The target is a DUF6482 family protein from Pseudomonas aeruginosa.

Target sequence: MNMQDLAGRVQAGHIDALHLVSLEGGIYVLEAQMGGRAYPVEDDLGQPVSLRSVEHARQVLRGLDRVPVSLVS

Starting nanobody, numbered sequentially along the chain: QVQLQESGGGLVQPGGSLRLSCSASGSSFSDYSLGWYRQALGKQRELVANIFTSGSTLYIDSVKGRFTISRDNAKNMVYLQMNSLKPEDTAVYFCNARKLMSVMTPKPYDYWGQGTQVTVSS

The predicted pose of the binder on its target:
């Protein structure tokens, strides 16, 4: 799902959690948990949102403060 | 359980190409995020490329434009096409499959192959 779709689903209460998933080497991706499934979070070009740190994730997720973000692995 | 087996490694000259394959047995790949990692002698393992369940791809900067990851869910295969190989690409390459199974306490199911050696030298 892209960031705009994610924002809409957060507002609708459909997102159970956001997971910041480590791919090692300081590379992280976001996965949204919805309906018992994990969905990669993508930009408007359909490319995975990749992040360099938890701080970077907080900047990207500005405005979505009400959804918990957990680090995985 | 998922068991992974890599193939396609070998010795190649700089500028050459190799195609790595990874097959799975035991379970379908369709719900897994799939990746290629590499480990050079004396170094930490590093991501090379990842292909998500959506088909989206992610590459580290040093391989962008030279390497292509792809998946074939019907055959339970993931591939890495490596072009314009350089000596710094020399490493053992590992296939990885990952799936998160729990919403409340996420524990990834994380499977690794045994690796295939790629050596790039003149």

All structures and binding effects are computed predictions, and none is an experimental measurement.

The first mutant, T57N in the binder's CDR2, is predicted to leave binding about the same. Threonine only grazes target P48, and asparagine only grazes Q47 and P48, suggesting that this position contributes little. The starting sequence remains the working design.

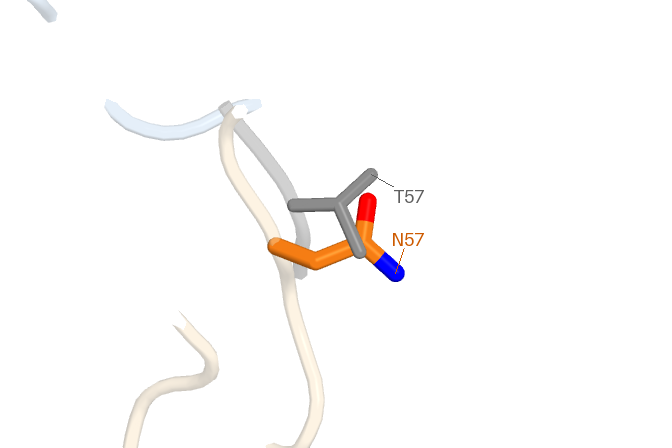
T57N, with no target residue near enough to draw; close-ups show old side chains in gray, new ones in orange and target residues in blue. Dashes in these pictures mark polar contacts in a single prediction; the discussion ignores those that don't recur across predictions.

F52N, also in CDR2, brings a large predicted loss of affinity. The phenylalanine ring rests against target V29, P40 and P48, whereas the mutant cannot be placed reliably on the target. A small, polar amide is probably a poor cover for this nonpolar patch, and F52 is kept.

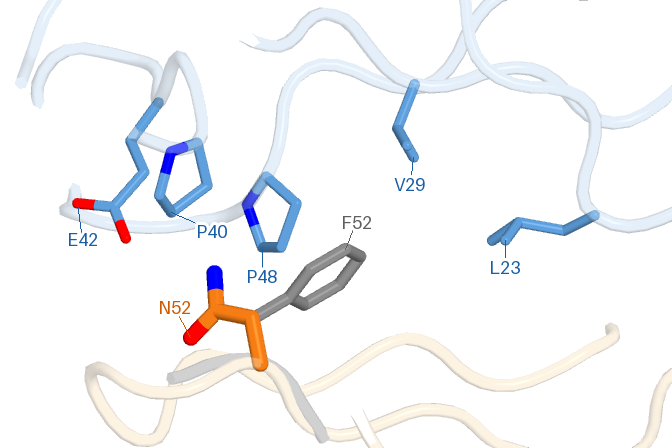
F52N, overlaid on the earlier pose, with target V29, P40 and P48.

The mutant combining T53G, S56T and L58I in CDR2 with P106L in CDR3 loses much of its predicted affinity. S56 hydrogen-bonds to target E42 and lies against P48, while the other replaced residues touch the target only lightly. No dependable complex emerges, and the loss cannot be assigned to any one mutation. All are discarded.

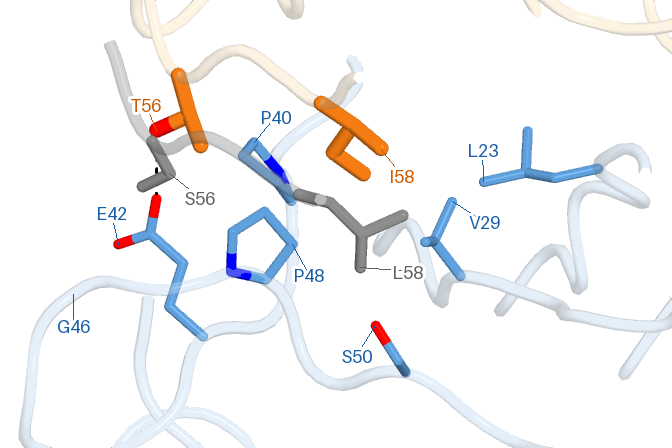
L58I and S56T, with target residues including E42, P48 and S50.

L58G, modelled alone against the target, gives a large loss in affinity and an uncertain binding mode. The leucine only brushes target I27 and S50, so its contacts do not explain the size of the effect. L58 stays.

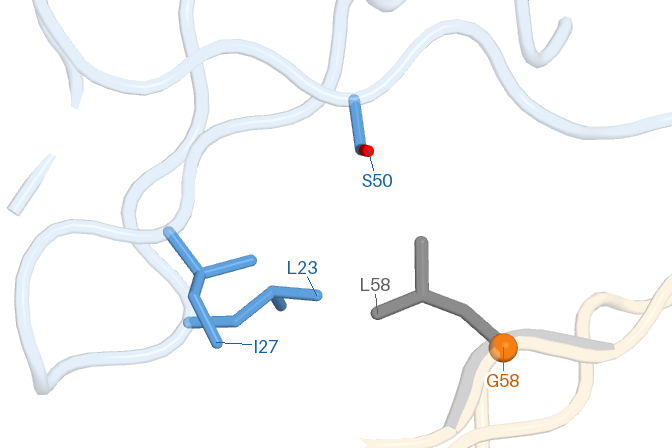
L58G, overlaid on the earlier pose, with target L23, I27 and S50.

The next mutant, F52L, L58H, R98L and P106S, is predicted to bind much more weakly. It removes the ring covering target V29, P40 and P48 and replaces residues with lighter contacts, including CDR3's R98 near target V21, S22 and L23. Its position on the target is unresolved. Losing F52 is a plausible but unisolated cause, and the working design is unchanged.

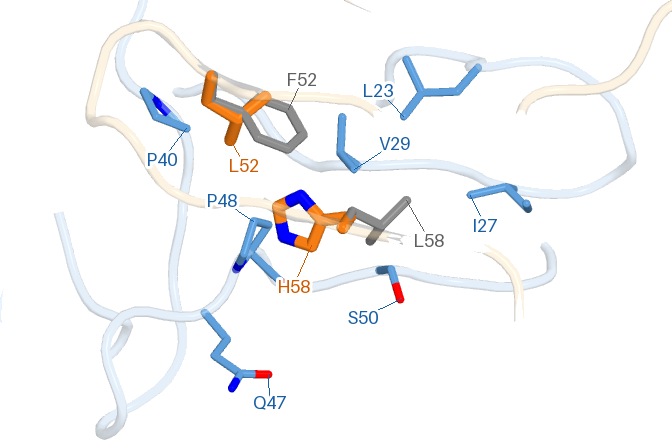
F52L and L58H, overlaid on the earlier pose, with target I27, V29, P40, P48 and S50.

S102G, in CDR3, brings a predicted gain in affinity. Serine has no stable target contact, while glycine lightly touches target H19 and Q33, and the backbone of binder V103 gains a hydrogen bond to H19. The benefit may therefore come from a small adjustment of the loop. This mutant becomes the working design.

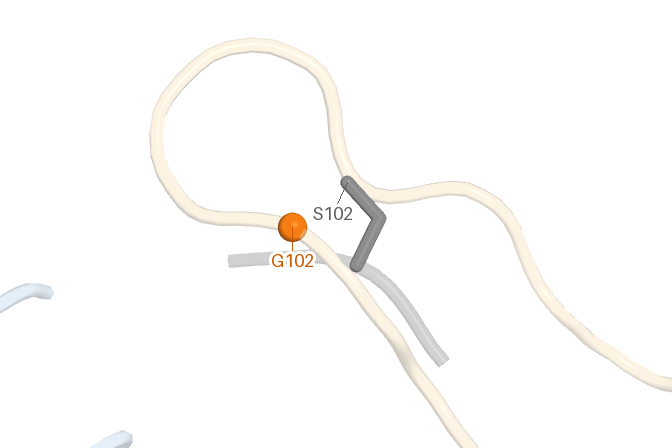
S102G, with no target residue near enough to draw.

The F52I mutant loses substantial affinity in the prediction and has no reliable bound arrangement. Isoleucine is nonpolar, so hydrophobicity alone appears insufficient here. Spanning target V29, P40 and P48 probably takes a broad, flat ring, which suits stacking against prolines. F52 is retained.

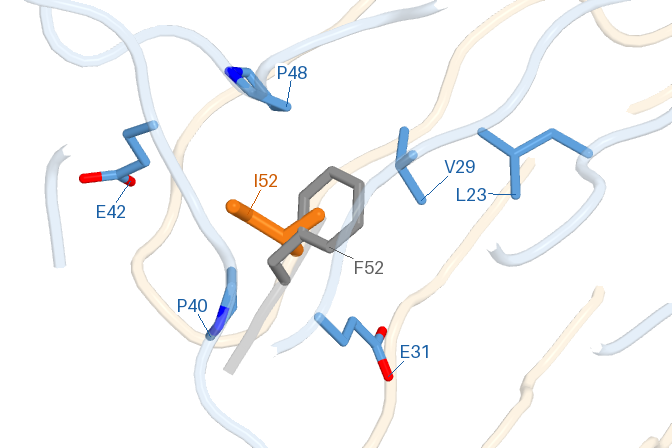
F52I, with target residues including V29, P40 and P48.

S30T, N50I, F52L and G102E, modelled together, give a large loss in affinity. Binder position 30, in CDR1, makes no stable contact either way, and I50 meets target L23 as N50 does. L52 keeps target P40 and P48 but no longer reaches V29, while E102 skims target Q33, G36 and R37.

Binder R98 gains a hydrogen bond to the backbone of target S73, but binder Y37, L100 and V103 lose their packing against target L23, H19 and D16, respectively. The disruption is widespread and cannot be traced to one mutation. None is adopted.

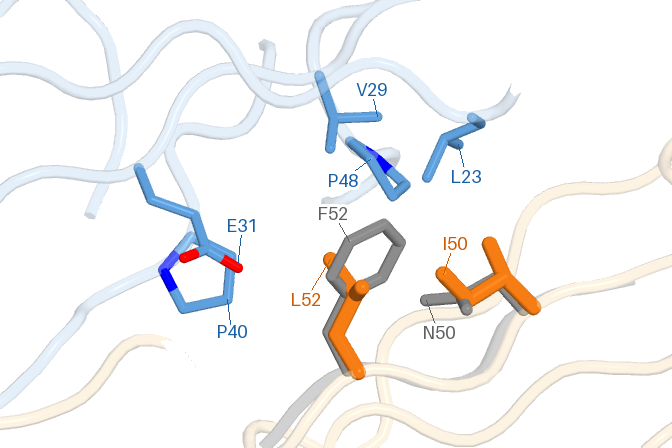
F52L and N50I, with target L23, V29, P40 and P48.

V103L, in CDR3, is expected to have little effect on binding. Valine sits against target D16 and hydrogen-bonds to H19 through its backbone. Leucine keeps D16 and reaches A17 and Q33, but the hydrogen bond is absent, so the changes may offset each other. V103 stays.

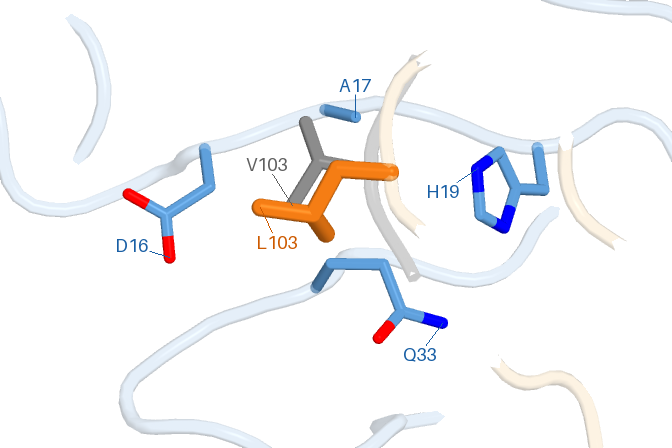
V103L, with target D16, A17, H19 and Q33.

L100V, in the same loop, produces a predicted affinity gain. Leucine contacts target H19 and V72. Valine keeps both and adds V21, while binder P106 settles against target S70. The shorter, branched side chain may let the loop sit closer to these target strands. L100V joins S102G in the working design.

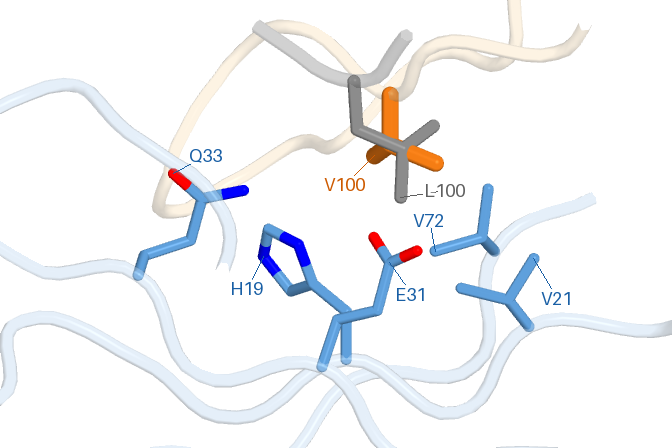
L100V, with target residues including H19, V21 and V72.

The V103I mutant roughly keeps its predicted affinity. Isoleucine retains the contact with target D16 but lacks the backbone hydrogen bond to H19. Taken with V103L, this suggests that the position accepts several aliphatic side chains and that the bond is dispensable. Valine is kept.

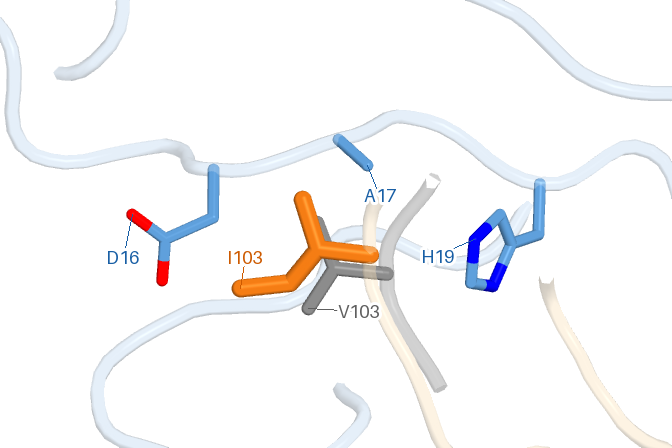
V103I, with target D16, A17 and H19.

S54D, in CDR2, gives a large computed loss in affinity. Serine lies against target P40 and hydrogen-bonds to E42, whereas the aspartate mutant has no well-defined placement. Repulsion between the new carboxylate and that of E42 is a likely reason. The mutation is dropped.

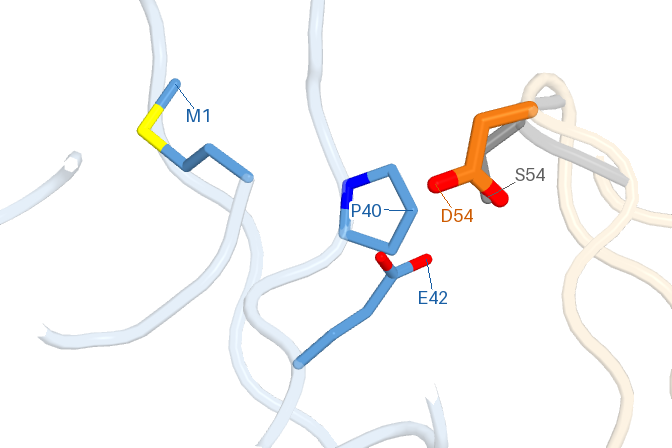
S54D, overlaid on the earlier pose, with target M1, P40 and E42.

Combining S54T in CDR2 with R98Y, M101F and P108L in CDR3 is predicted to improve binding. Where arginine only grazes target V21, S22 and L23, Y98 lays its ring against V21 and L23 and hydrogen-bonds to E31. Tyrosine suits such a mixed surface, offering both a nonpolar face and a hydroxyl. T54 keeps target P40 but gives up the hydrogen bond to E42. Binder position 101 still has no stable contact, and L108 trades proline's packing against target V72 for glancing contacts with V21, V72 and S73.

In the binder's framework, W112 gains contact with target E24, while Y37 and L47 lose their packing against target L23, and Y37 also loses its hydrogen bond to that residue's backbone. Y98 is a plausible source of the gain, but this mutant does not isolate it. All four mutations enter the working design.

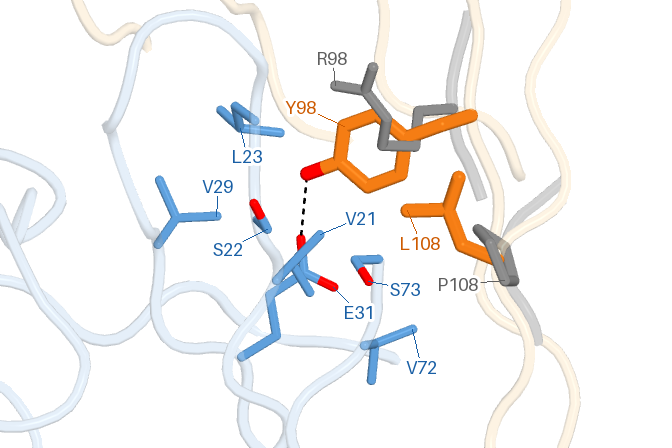
R98Y and P108L, with target V21, L23, E31, V72 and S73.

Y98M brings a large predicted loss of affinity and leaves the complex poorly defined. Methionine has neither the ring that covers target V21 and L23 nor the hydroxyl that bonds to E31. The working design evidently depends on Y98, although the roles of ring and hydroxyl are not separated. Tyrosine stays.

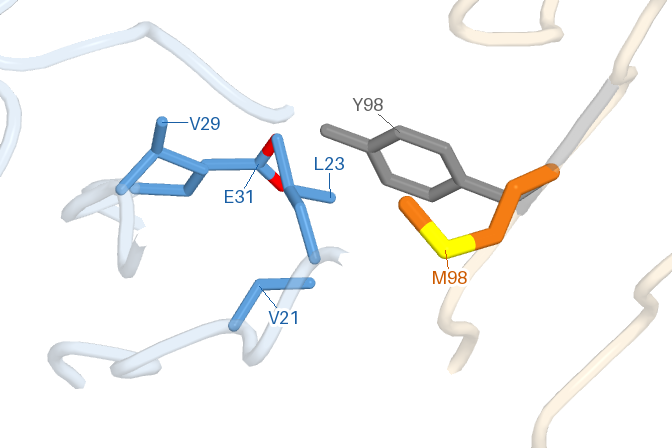
Y98M, overlaid on the earlier pose, with target V21, L23, V29 and E31.

The mutant carrying F52H, T57P, Y98N and V100G loses much of its predicted affinity and cannot be positioned with certainty. It replaces the rings that cover target V29, P40 and P48 and target V21 and L23, removes the side chain against target H19 and V72, and puts proline at peripheral binder position 57. Any of these could contribute, and none is carried forward.

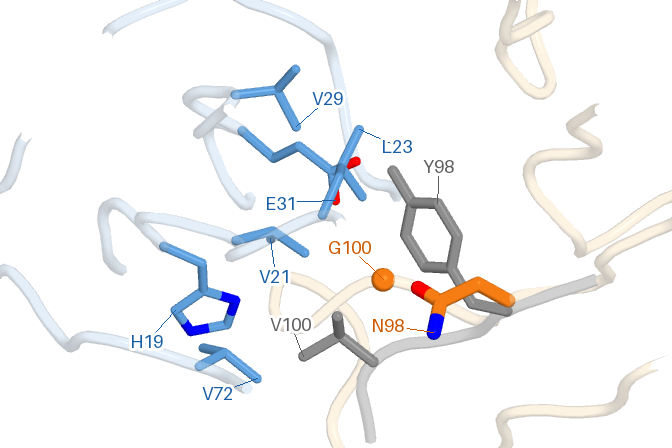
Y98N and V100G, overlaid on the earlier pose, with target H19, V21, L23, E31 and V72.

G102K, modelled against the target, gives essentially no change in affinity. Lysine, like glycine, only brushes target H19. Its tolerance suggests that the earlier gain at this position does not require glycine's small size or flexibility, and the contacts leave that gain only partly explained. G102 is kept.

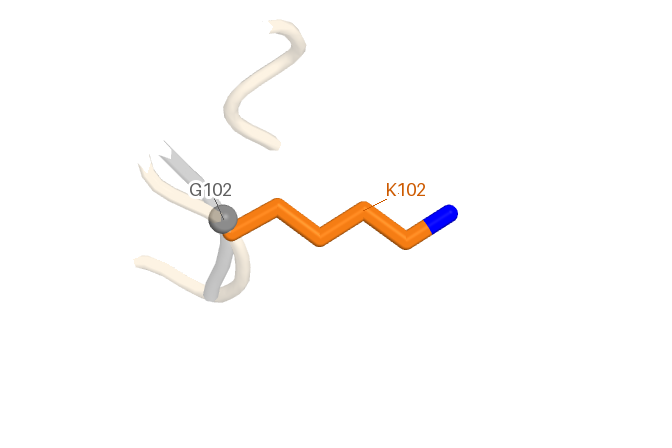
G102K, with no target residue near enough to draw.

The best design carries S54T, R98Y, V100 in place of leucine, M101F, S102G and P108L. It is predicted to bind far better than the starting nanobody, with a confidently modelled interface.

Final sequence: QVQLQESGGGLVQPGGSLRLSCSASGSSFSDYSLGWYRQALGKQRELVANIFTTGSTLYIDSVKGRFTISRDNAKNMVYLQMNSLKPEDTAVYFCNAYKVFGVMTPKLYDYWGQGTQVTVSS

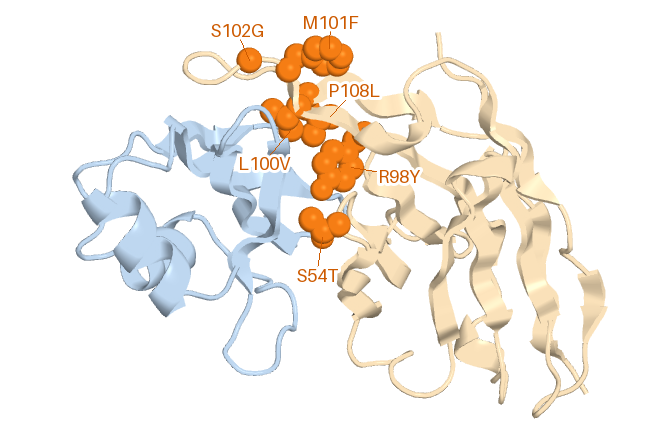
The final complex, with the target in pale blue, the binder in pale orange and side chains that differ from the start as orange spheres.

For this target, the predictions favor two aromatic anchors on the binder: F52 over target V29, P40 and P48, and Y98 against target V21 and L23 with a hydrogen bond to E31. Next to target H19 and V72, they prefer compact valine to leucine at binder position 100. They also favor keeping binder L58, which in the final model lies against target P48 and S50, and small, neutral hydroxyl residues at binder positions 54 and 56, near target P40 and E42.

Supporting contacts, not tested individually, come from the framework, where R45 forms a salt bridge with target E24, Y37 and W112 flank that glutamate, and L47 meets target I27. In CDR3, M104 contacts target P68, and P106 contacts H19, S70 and V72.

The predictions allow threonine or asparagine at binder position 57, glycine or lysine at 102, and valine, leucine or isoleucine at 103. They disfavor replacing either aromatic anchor with a nonaromatic residue, cutting L58 back to glycine, and placing a negative charge beside target E42.